# Shaping a nanobody against a TfoX domain protein

The target is a TfoX N-terminal domain-containing protein from Rhodobacterales.

Target sequence: MPHNPDMAKQMRQDLGDLEGLTEQKMFGGLCYLHHGNMIGGVGPKGALYRTGKGALARALTLPGTTQMEMGGRKMGGFARLSNDAFADETTRLALTRMALDFVTTLPPKAPRS

Starting nanobody: QVQLQESGGGLVQAGGSLRLSCAASGSIFRTYAMGWYRQAPGKEREFVAGITTSGSTDYADSVKGRFTISRDNDTVYLQMNSLKPEDTAVYYCAALRLFPELGILIDIYWGQGTQVTVSS

Here is the predicted structure of the unmutated complex.
Amino acid sequence: MPHNPDMAKQMRQDLGDLEGLTEQKMFGGLCYLHHGNMIGGVGPKGALYRTGKGALARALTLPGTTQMEMGGRKMGGFARLSNDAFADETTRLALTRMALDFVTTLPPKAPRS
Amino acid sequence: QVQLQESGGGLVQAGGSLRLSCAASGSIFRTYAMGWYRQAPGKEREFVAGITTSGSTDYADSVKGRFTISRDNDTVYLQMNSLKPEDTAVYYCAALRLFPELGILIDIYWGQGTQVTVSS
Repeated sequence: MPHNPDMAKQMRQDLGDLEGLTEQKMFGGLCYLHHGNMIGGVGPKGALYRTGKGALARALTLPGTTQMEMGGRKMGGFARLSNDAFADETTRLALTRMALDFVTTLPPKAPRS
Repeated sequence: QVQLQESGGGLVQAGGSLRLSCAASGSIFRTYAMGWYRQAPGKEREFVAGITTSGSTDYADSVKGRFTISRDNDTVYLQMNSLKPEDTAVYYCAALRLFPELGILIDIYWGQGTQVTVSS
């Protein structure tokens, strides 16, 4: 299932002028990375933000956010935002700020390009 | 630990074929999607093909119909047919950590690369 391109464009705009920003498209999803570290992404059923474990509890107070689960287990450090809630600028920008604050503290990974 | 080893690169004339292989530990293949990327001199590394643990595939438009990705329990393959000089690049195997419900890439682990050169 392809992601919504308007949501991907909005996430890109929310990230602003971030040095070291790259993107990856595959399997219908798209993600943005800072020096190889995933920041956030958009898929057909919503968006994902890498808030880090320290900000996750605060992220989950925002409307329409849920914790990422894989194999029925909750995963730390990622907040999922529904397609409907993505339209709310306040929530979207708060998650973006949390993700930027966390990801820019990470050491660079081997760059994709 | 993710360890990936590519093989099968080489020199081939335009119109020819090559088959790339990438070996990884068995637990990698049960957990990660696998992919092939390529990087030509002076260009950014680009996605070529990917295959999920369930066998779903994705291809860059530039290789659709010519390249086929496949996998078994411990190896991922890229069959490259009808090769063109534009396909000349270093080809990298990648283990791709995906969030499966959204199809969103979370992390990438890279192989060492294998050179493919297509002469006219």

The site combines target strands bearing Met26, Gly41, Leu48 and Phe78 with loops bearing Phe27, Met68 and Lys109. The nanobody engages it mainly through its CDR3 loop, helped by CDR2 and the framework. Numbering is sequential along each chain and follows no antibody scheme. All structures and effects on binding here are computed predictions, not measurements.

## Round 1

The binder takes asparagine in place of Gly103 and methionine in place of Tyr109, both in CDR3. The glycine only grazes target Met26, Phe27 and Gly29; the tyrosine has no steady partner.

Predicted affinity is higher, and this becomes the working design. Asn103 meets target Phe27 and hydrogen-bonds to its backbone, while binder Trp110 gains target Pro111. Met109 makes no steady contact, so the new hydrogen bond is a plausible cause, though neither substitution is tested alone.

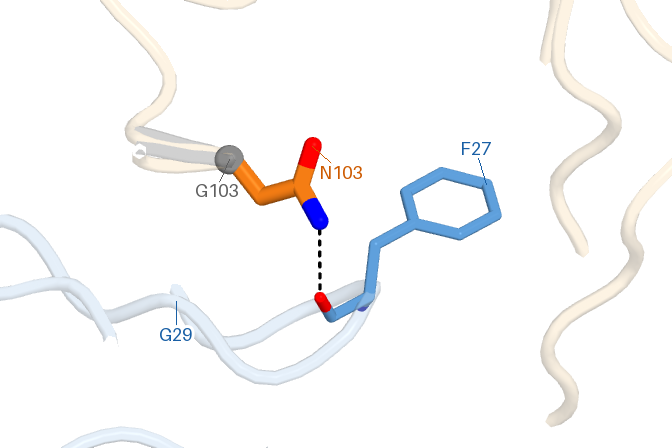
Asparagine in place of Gly103 near target Phe27 and Gly29, with the old residue gray, the new orange and the target blue. The close-ups each come from a single predicted structure, whose polar contacts are dashed; the discussion ignores those that don't recur across predictions.

## Round 2

Next come methionine in place of Ile104 and phenylalanine in place of Leu105. These CDR3 residues rest on target Gly41 to Gly43 and Leu48, and on Gln24 and Cys31, respectively.

The variant is predicted to bind much more weakly and is dropped. Met104 trades target Gly43 for Cys31, Phe105 keeps the leucine's partners, and binder Asn103 shifts from target Phe27 toward Pro44. The reshaped side chains may displace the loop.

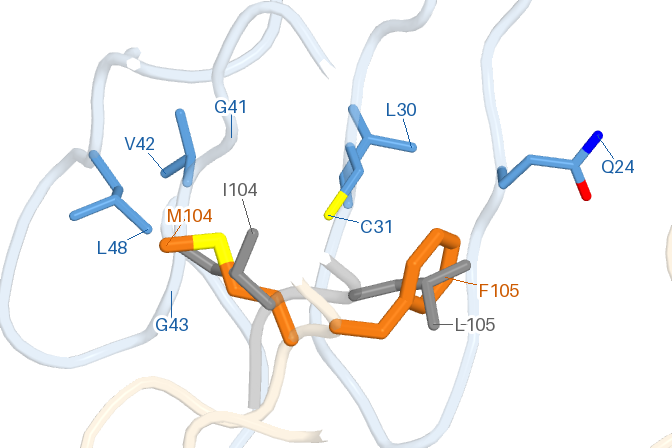
Methionine in place of Ile104 and phenylalanine in place of Leu105, near target Gln24, Cys31 and Leu48.

## Round 3

This round tries leucine in place of Ile106, a CDR3 residue against target Phe78.

The substitution is predicted to be neutral, and isoleucine stays. Leucine also touches Phe78, suggesting that branching matters little here.

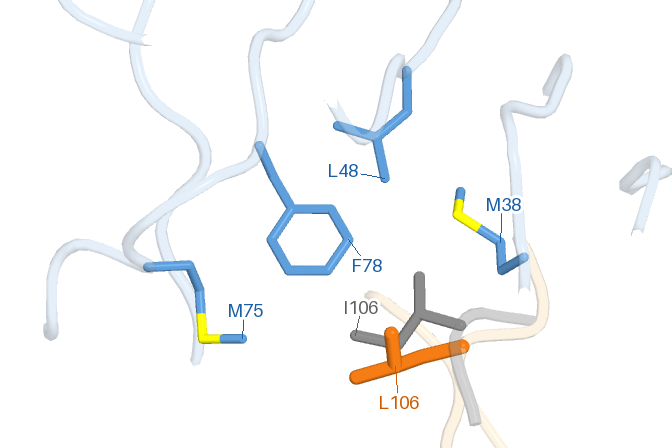
Leucine in place of Ile106, near target Met38 and Phe78.

## Round 4

At the same contact with target Phe78, the binder takes valine in place of Ile106.

Predicted affinity is about the same, so the working design stands. Valine touches target Met38 as well as Phe78; a smaller aliphatic group apparently suffices.

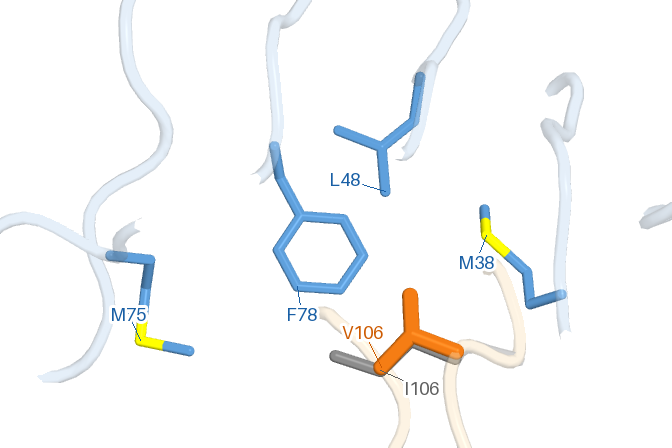
Valine in place of Ile106, near target Met38 and Phe78.

## Round 5

Now consider tryptophan in place of Ile104, which covers target Gly41 to Gly43 and Leu48.

Predicted affinity is far lower, and isoleucine remains. Tryptophan keeps those partners, adding target Ala47 and a hydrogen bond to the Val42 backbone, but binder Leu102 loses target Arg80. The ring may be too bulky to sit there without disturbing its neighbors.

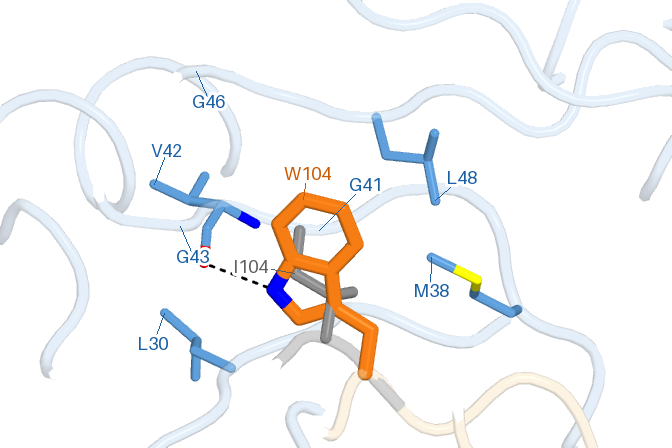
Tryptophan in place of Ile104, near target Gly41, Val42 and Leu48.

## Round 6

CDR3 receives threonine in place of Leu98, which lies against target Met26 and Phe27.

This is predicted to be deleterious and is not kept. Threonine leaves both partners and merely brushes target Met70. The loss of hydrophobic cover probably outweighs gains elsewhere, such as binder Ala33 meeting target Phe27.

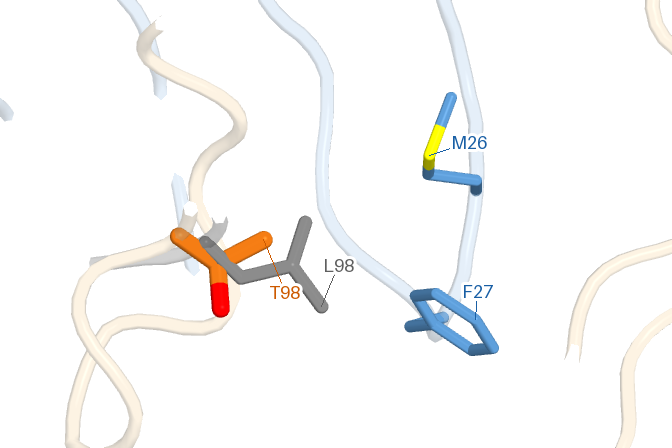
Threonine in place of Leu98, near target Met26 and Phe27.

## Round 7

CDR2 takes tyrosine in place of Asp58, which touches target Phe27 and hydrogen-bonds to its backbone.

The variant is predicted to bind far more weakly, so aspartate stays. Tyrosine still touches Phe27, but the hydrogen bond disappears and binder Asn103 no longer nestles against that residue. A short hydrogen-bond acceptor seems to secure this target loop better than a ring.

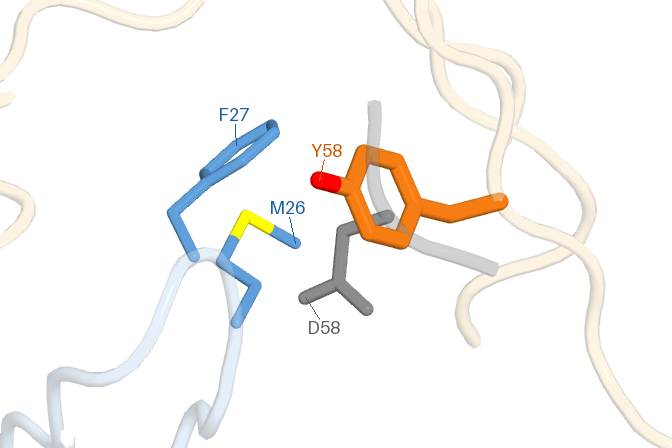
Tyrosine in place of Asp58, near target Met26 and Phe27.

## Round 8

The substitution is tryptophan in place of Leu102, a CDR3 residue touching target Lys45 and Arg80.

It is predicted to be beneficial and joins the working design. Tryptophan retains Arg80 and spans target Gly43 through Ala47. Its flat ring likely suits this turn, where small residues leave the backbone accessible.

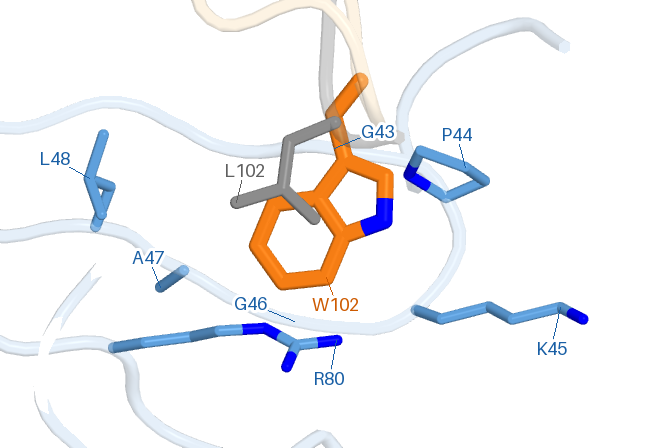
Tryptophan in place of Leu102, near target Gly43 to Leu48 and Arg80.

## Round 9

CDR3 takes isoleucine in place of Arg97 and glutamate in place of Asp107. The arginine skims target Met70 and Met75; the aspartate forms a salt bridge with target Lys109.

Predicted affinity hardly moves, and neither is kept. Ile97 meets target Met70, binder Ile106 reaches target Met68, and Glu107 preserves the bridge. Either acid seems able to serve the lysine.

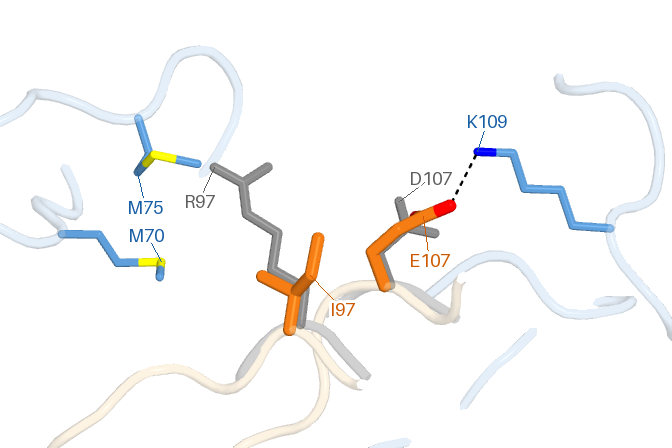
Isoleucine in place of Arg97 and glutamate in place of Asp107, near target Met70, Met75 and Lys109.

## Round 10

This round pairs leucine in place of Ile51, in CDR2, with leucine in place of Phe99, in CDR3. The isoleucine scarcely reaches target Phe27, whereas the phenylalanine contacts target Leu48, Met68 and Met70.

The pair is predicted to bind more weakly and is set aside. Leu99 touches target Met68 and Met75 but misses Leu48 and Met70, and binder Glu101 switches its salt bridge from target Arg80 to Lys45. Leu51 remains peripheral, so losing the aromatic ring is the likelier, though unproven, cause.

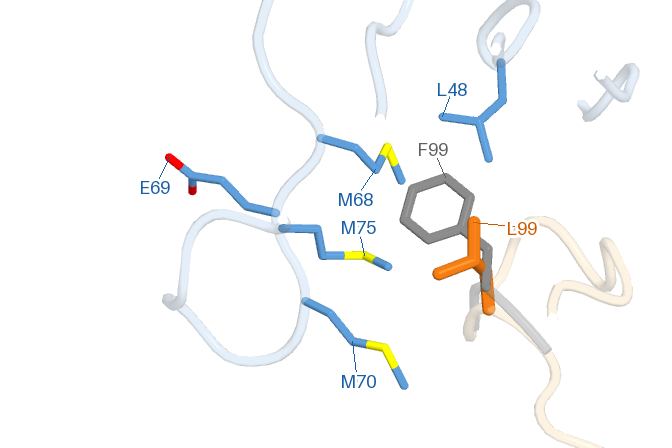
Leucine in place of Phe99, near target Leu48, Met68 and Met70.

## Round 11

CDR2 receives valine in place of Ile51 and tyrosine in place of Thr52. The threonine sits against target Phe27, which the isoleucine only grazes.

Predicted affinity is much lower, and both are discarded. Their contacts look unchanged, but binder Trp102 loses target Gly43 and Pro44, and binder Glu101 again exchanges target Arg80 for Lys45. Perhaps tyrosine's bulk shifts how the nanobody sits.

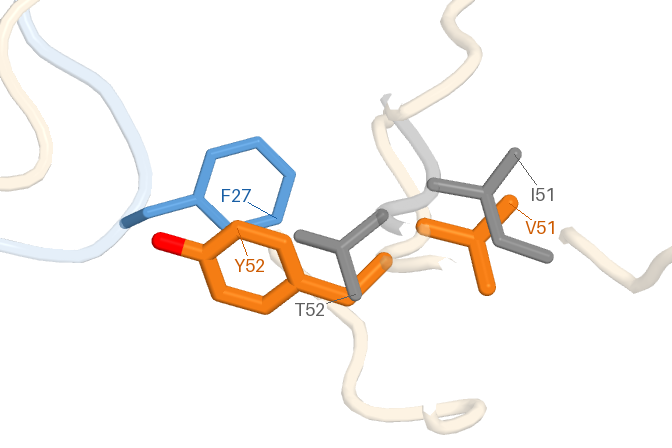
Valine in place of Ile51 and tyrosine in place of Thr52, near target Phe27.

## Round 12

Here CDR2 has alanine in place of Gly50, which makes only glancing contact with target Phe27.

The variant is predicted to bind more tightly and becomes the working design. Alanine rests against Phe27, and binder Trp110 gains target Ala110. The added methyl group probably fills a small gap beside the phenyl ring.

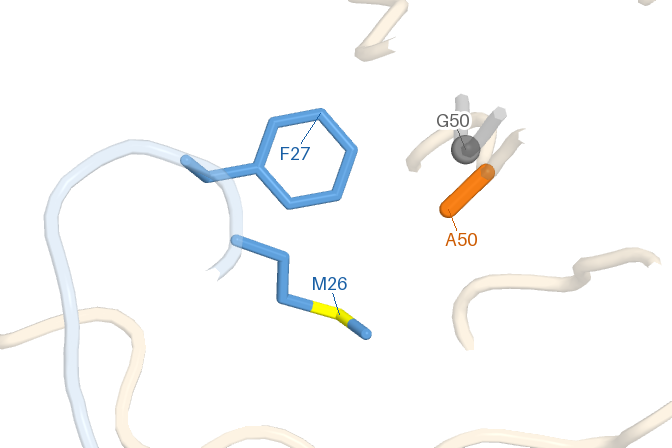
Alanine in place of Gly50, near target Met26 and Phe27.

## Round 13

The binder takes arginine in place of both Leu98, which touches target Phe27, and Phe99, which touches target Leu48 and Met68.

Together they are predicted to be strongly deleterious, and neither is retained. The variant cannot be placed reliably, so contacts offer no explanation. Burying charges on these hydrophobic patches would plausibly be costly.

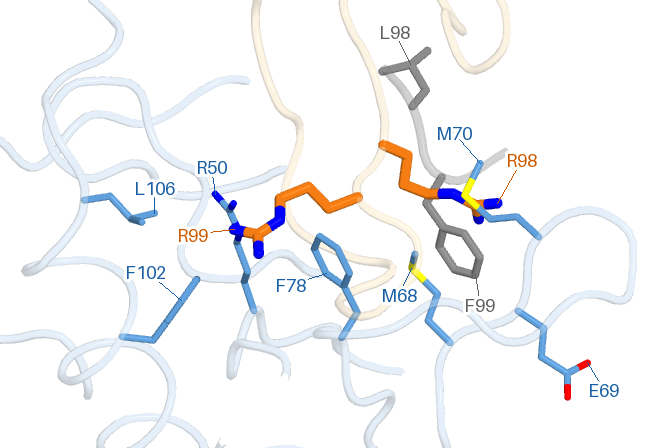
Arginine in place of Leu98 and Phe99, overlaid on the earlier design's pose near target Met68, Met70 and Phe78.

## Round 14

Next are valine in place of Ile104 and glutamate in place of Leu105. The isoleucine contacts target Gly41, Val42 and Leu48; the leucine, target Gln24 and Cys31.

Predicted affinity is far lower, leaving the working design unchanged. Val104 retains only target Gly41, Glu105 makes just faint contacts, and binder Ile108 loses its backbone hydrogen bond to target Lys109. A shortened side chain and a charge on a largely nonpolar surface may both contribute.

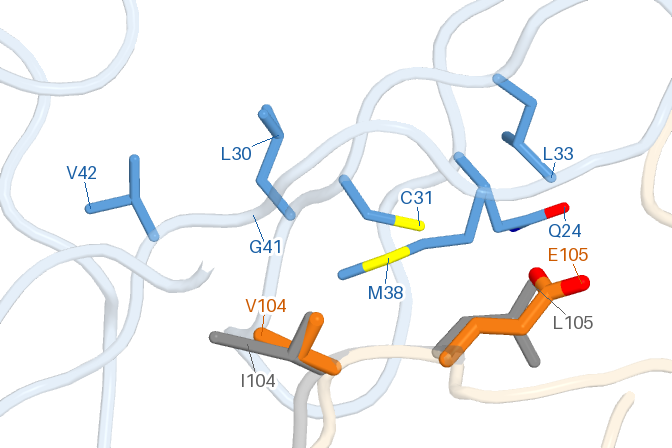
Valine in place of Ile104 and glutamate in place of Leu105, near target Gln24, Cys31 and Gly41.

## Round 15

The binder receives isoleucine in place of Ala50, which abuts target Phe27, and lysine in place of Arg97, which skims target Met70 and Met75.

This variant is predicted to bind much more weakly and is dropped. Ile50 adds target Met26 and Lys97 stays marginal, but binder Leu105 loses target Cys31. Isoleucine may overfill the space that suits alanine, although the lysine cannot be ruled out.

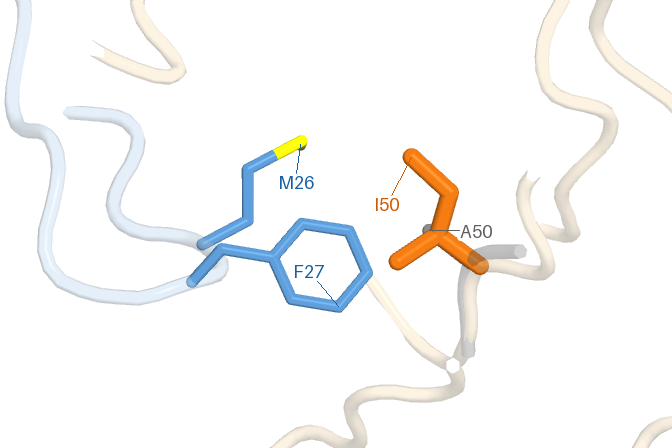
Isoleucine in place of Ala50, near target Met26 and Phe27.

## Round 16

CDR2 takes tyrosine in place of Ser56, at the fringe of target Phe27.

The substitution is predicted to be neutral, and serine stays. Tyrosine also hardly reaches Phe27, suggesting that this position lies outside the core interface.

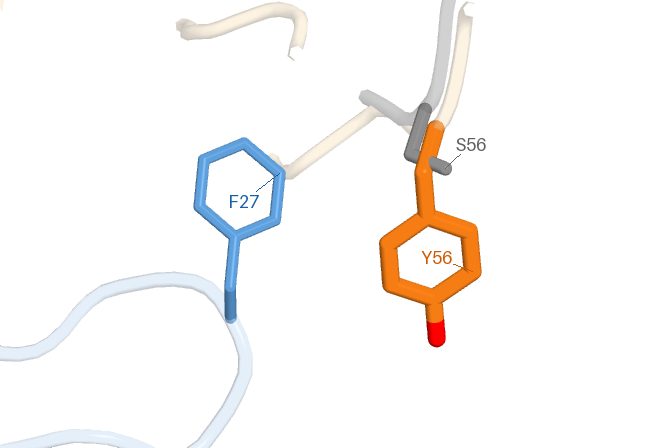
Tyrosine in place of Ser56, near target Phe27.

## The resulting design

The best design is that of round 12, carrying Ala50, Trp102, Asn103 and Met109. Its predicted affinity is far higher than the starting nanobody's, and its interface is modelled with confidence.

Final sequence: QVQLQESGGGLVQAGGSLRLSCAASGSIFRTYAMGWYRQAPGKEREFVAAITTSGSTDYADSVKGRFTISRDNDTVYLQMNSLKPEDTAVYYCAALRLFPEWNILIDIMWGQGTQVTVSS

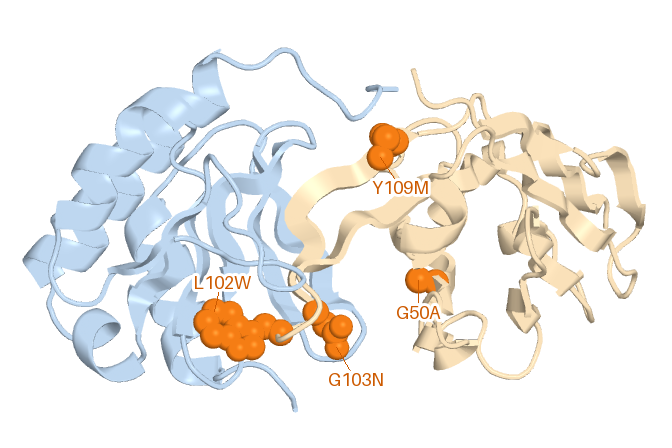
The final complex, with the target pale blue, the binder pale orange and the substituted side chains as orange spheres.

## What this target wants

The predictions favor a close fit around target Phe27: small Ala50 and Thr52 and hydrophobic Leu98 from the binder, with its Asp58 and Asn103 hydrogen-bonding to the target backbone. Along CDR3, they favor aromatic Phe99 against target Leu48 and Met68, broad Trp102 over the target's Gly43 to Ala47 turn, and medium aliphatic Ile104 and Leu105 on the strands. Binder position 106 accepts isoleucine, leucine or valine, and either acid at 107 can pair with target Lys109.

They disfavor tryptophan at binder position 104, tyrosine at 58 and threonine at 98. Paired substitutions also caution against bulk at 50, 52 or 105 and charge at 98, 99 or 105. Extra contacts appear useful only when the surrounding fit survives.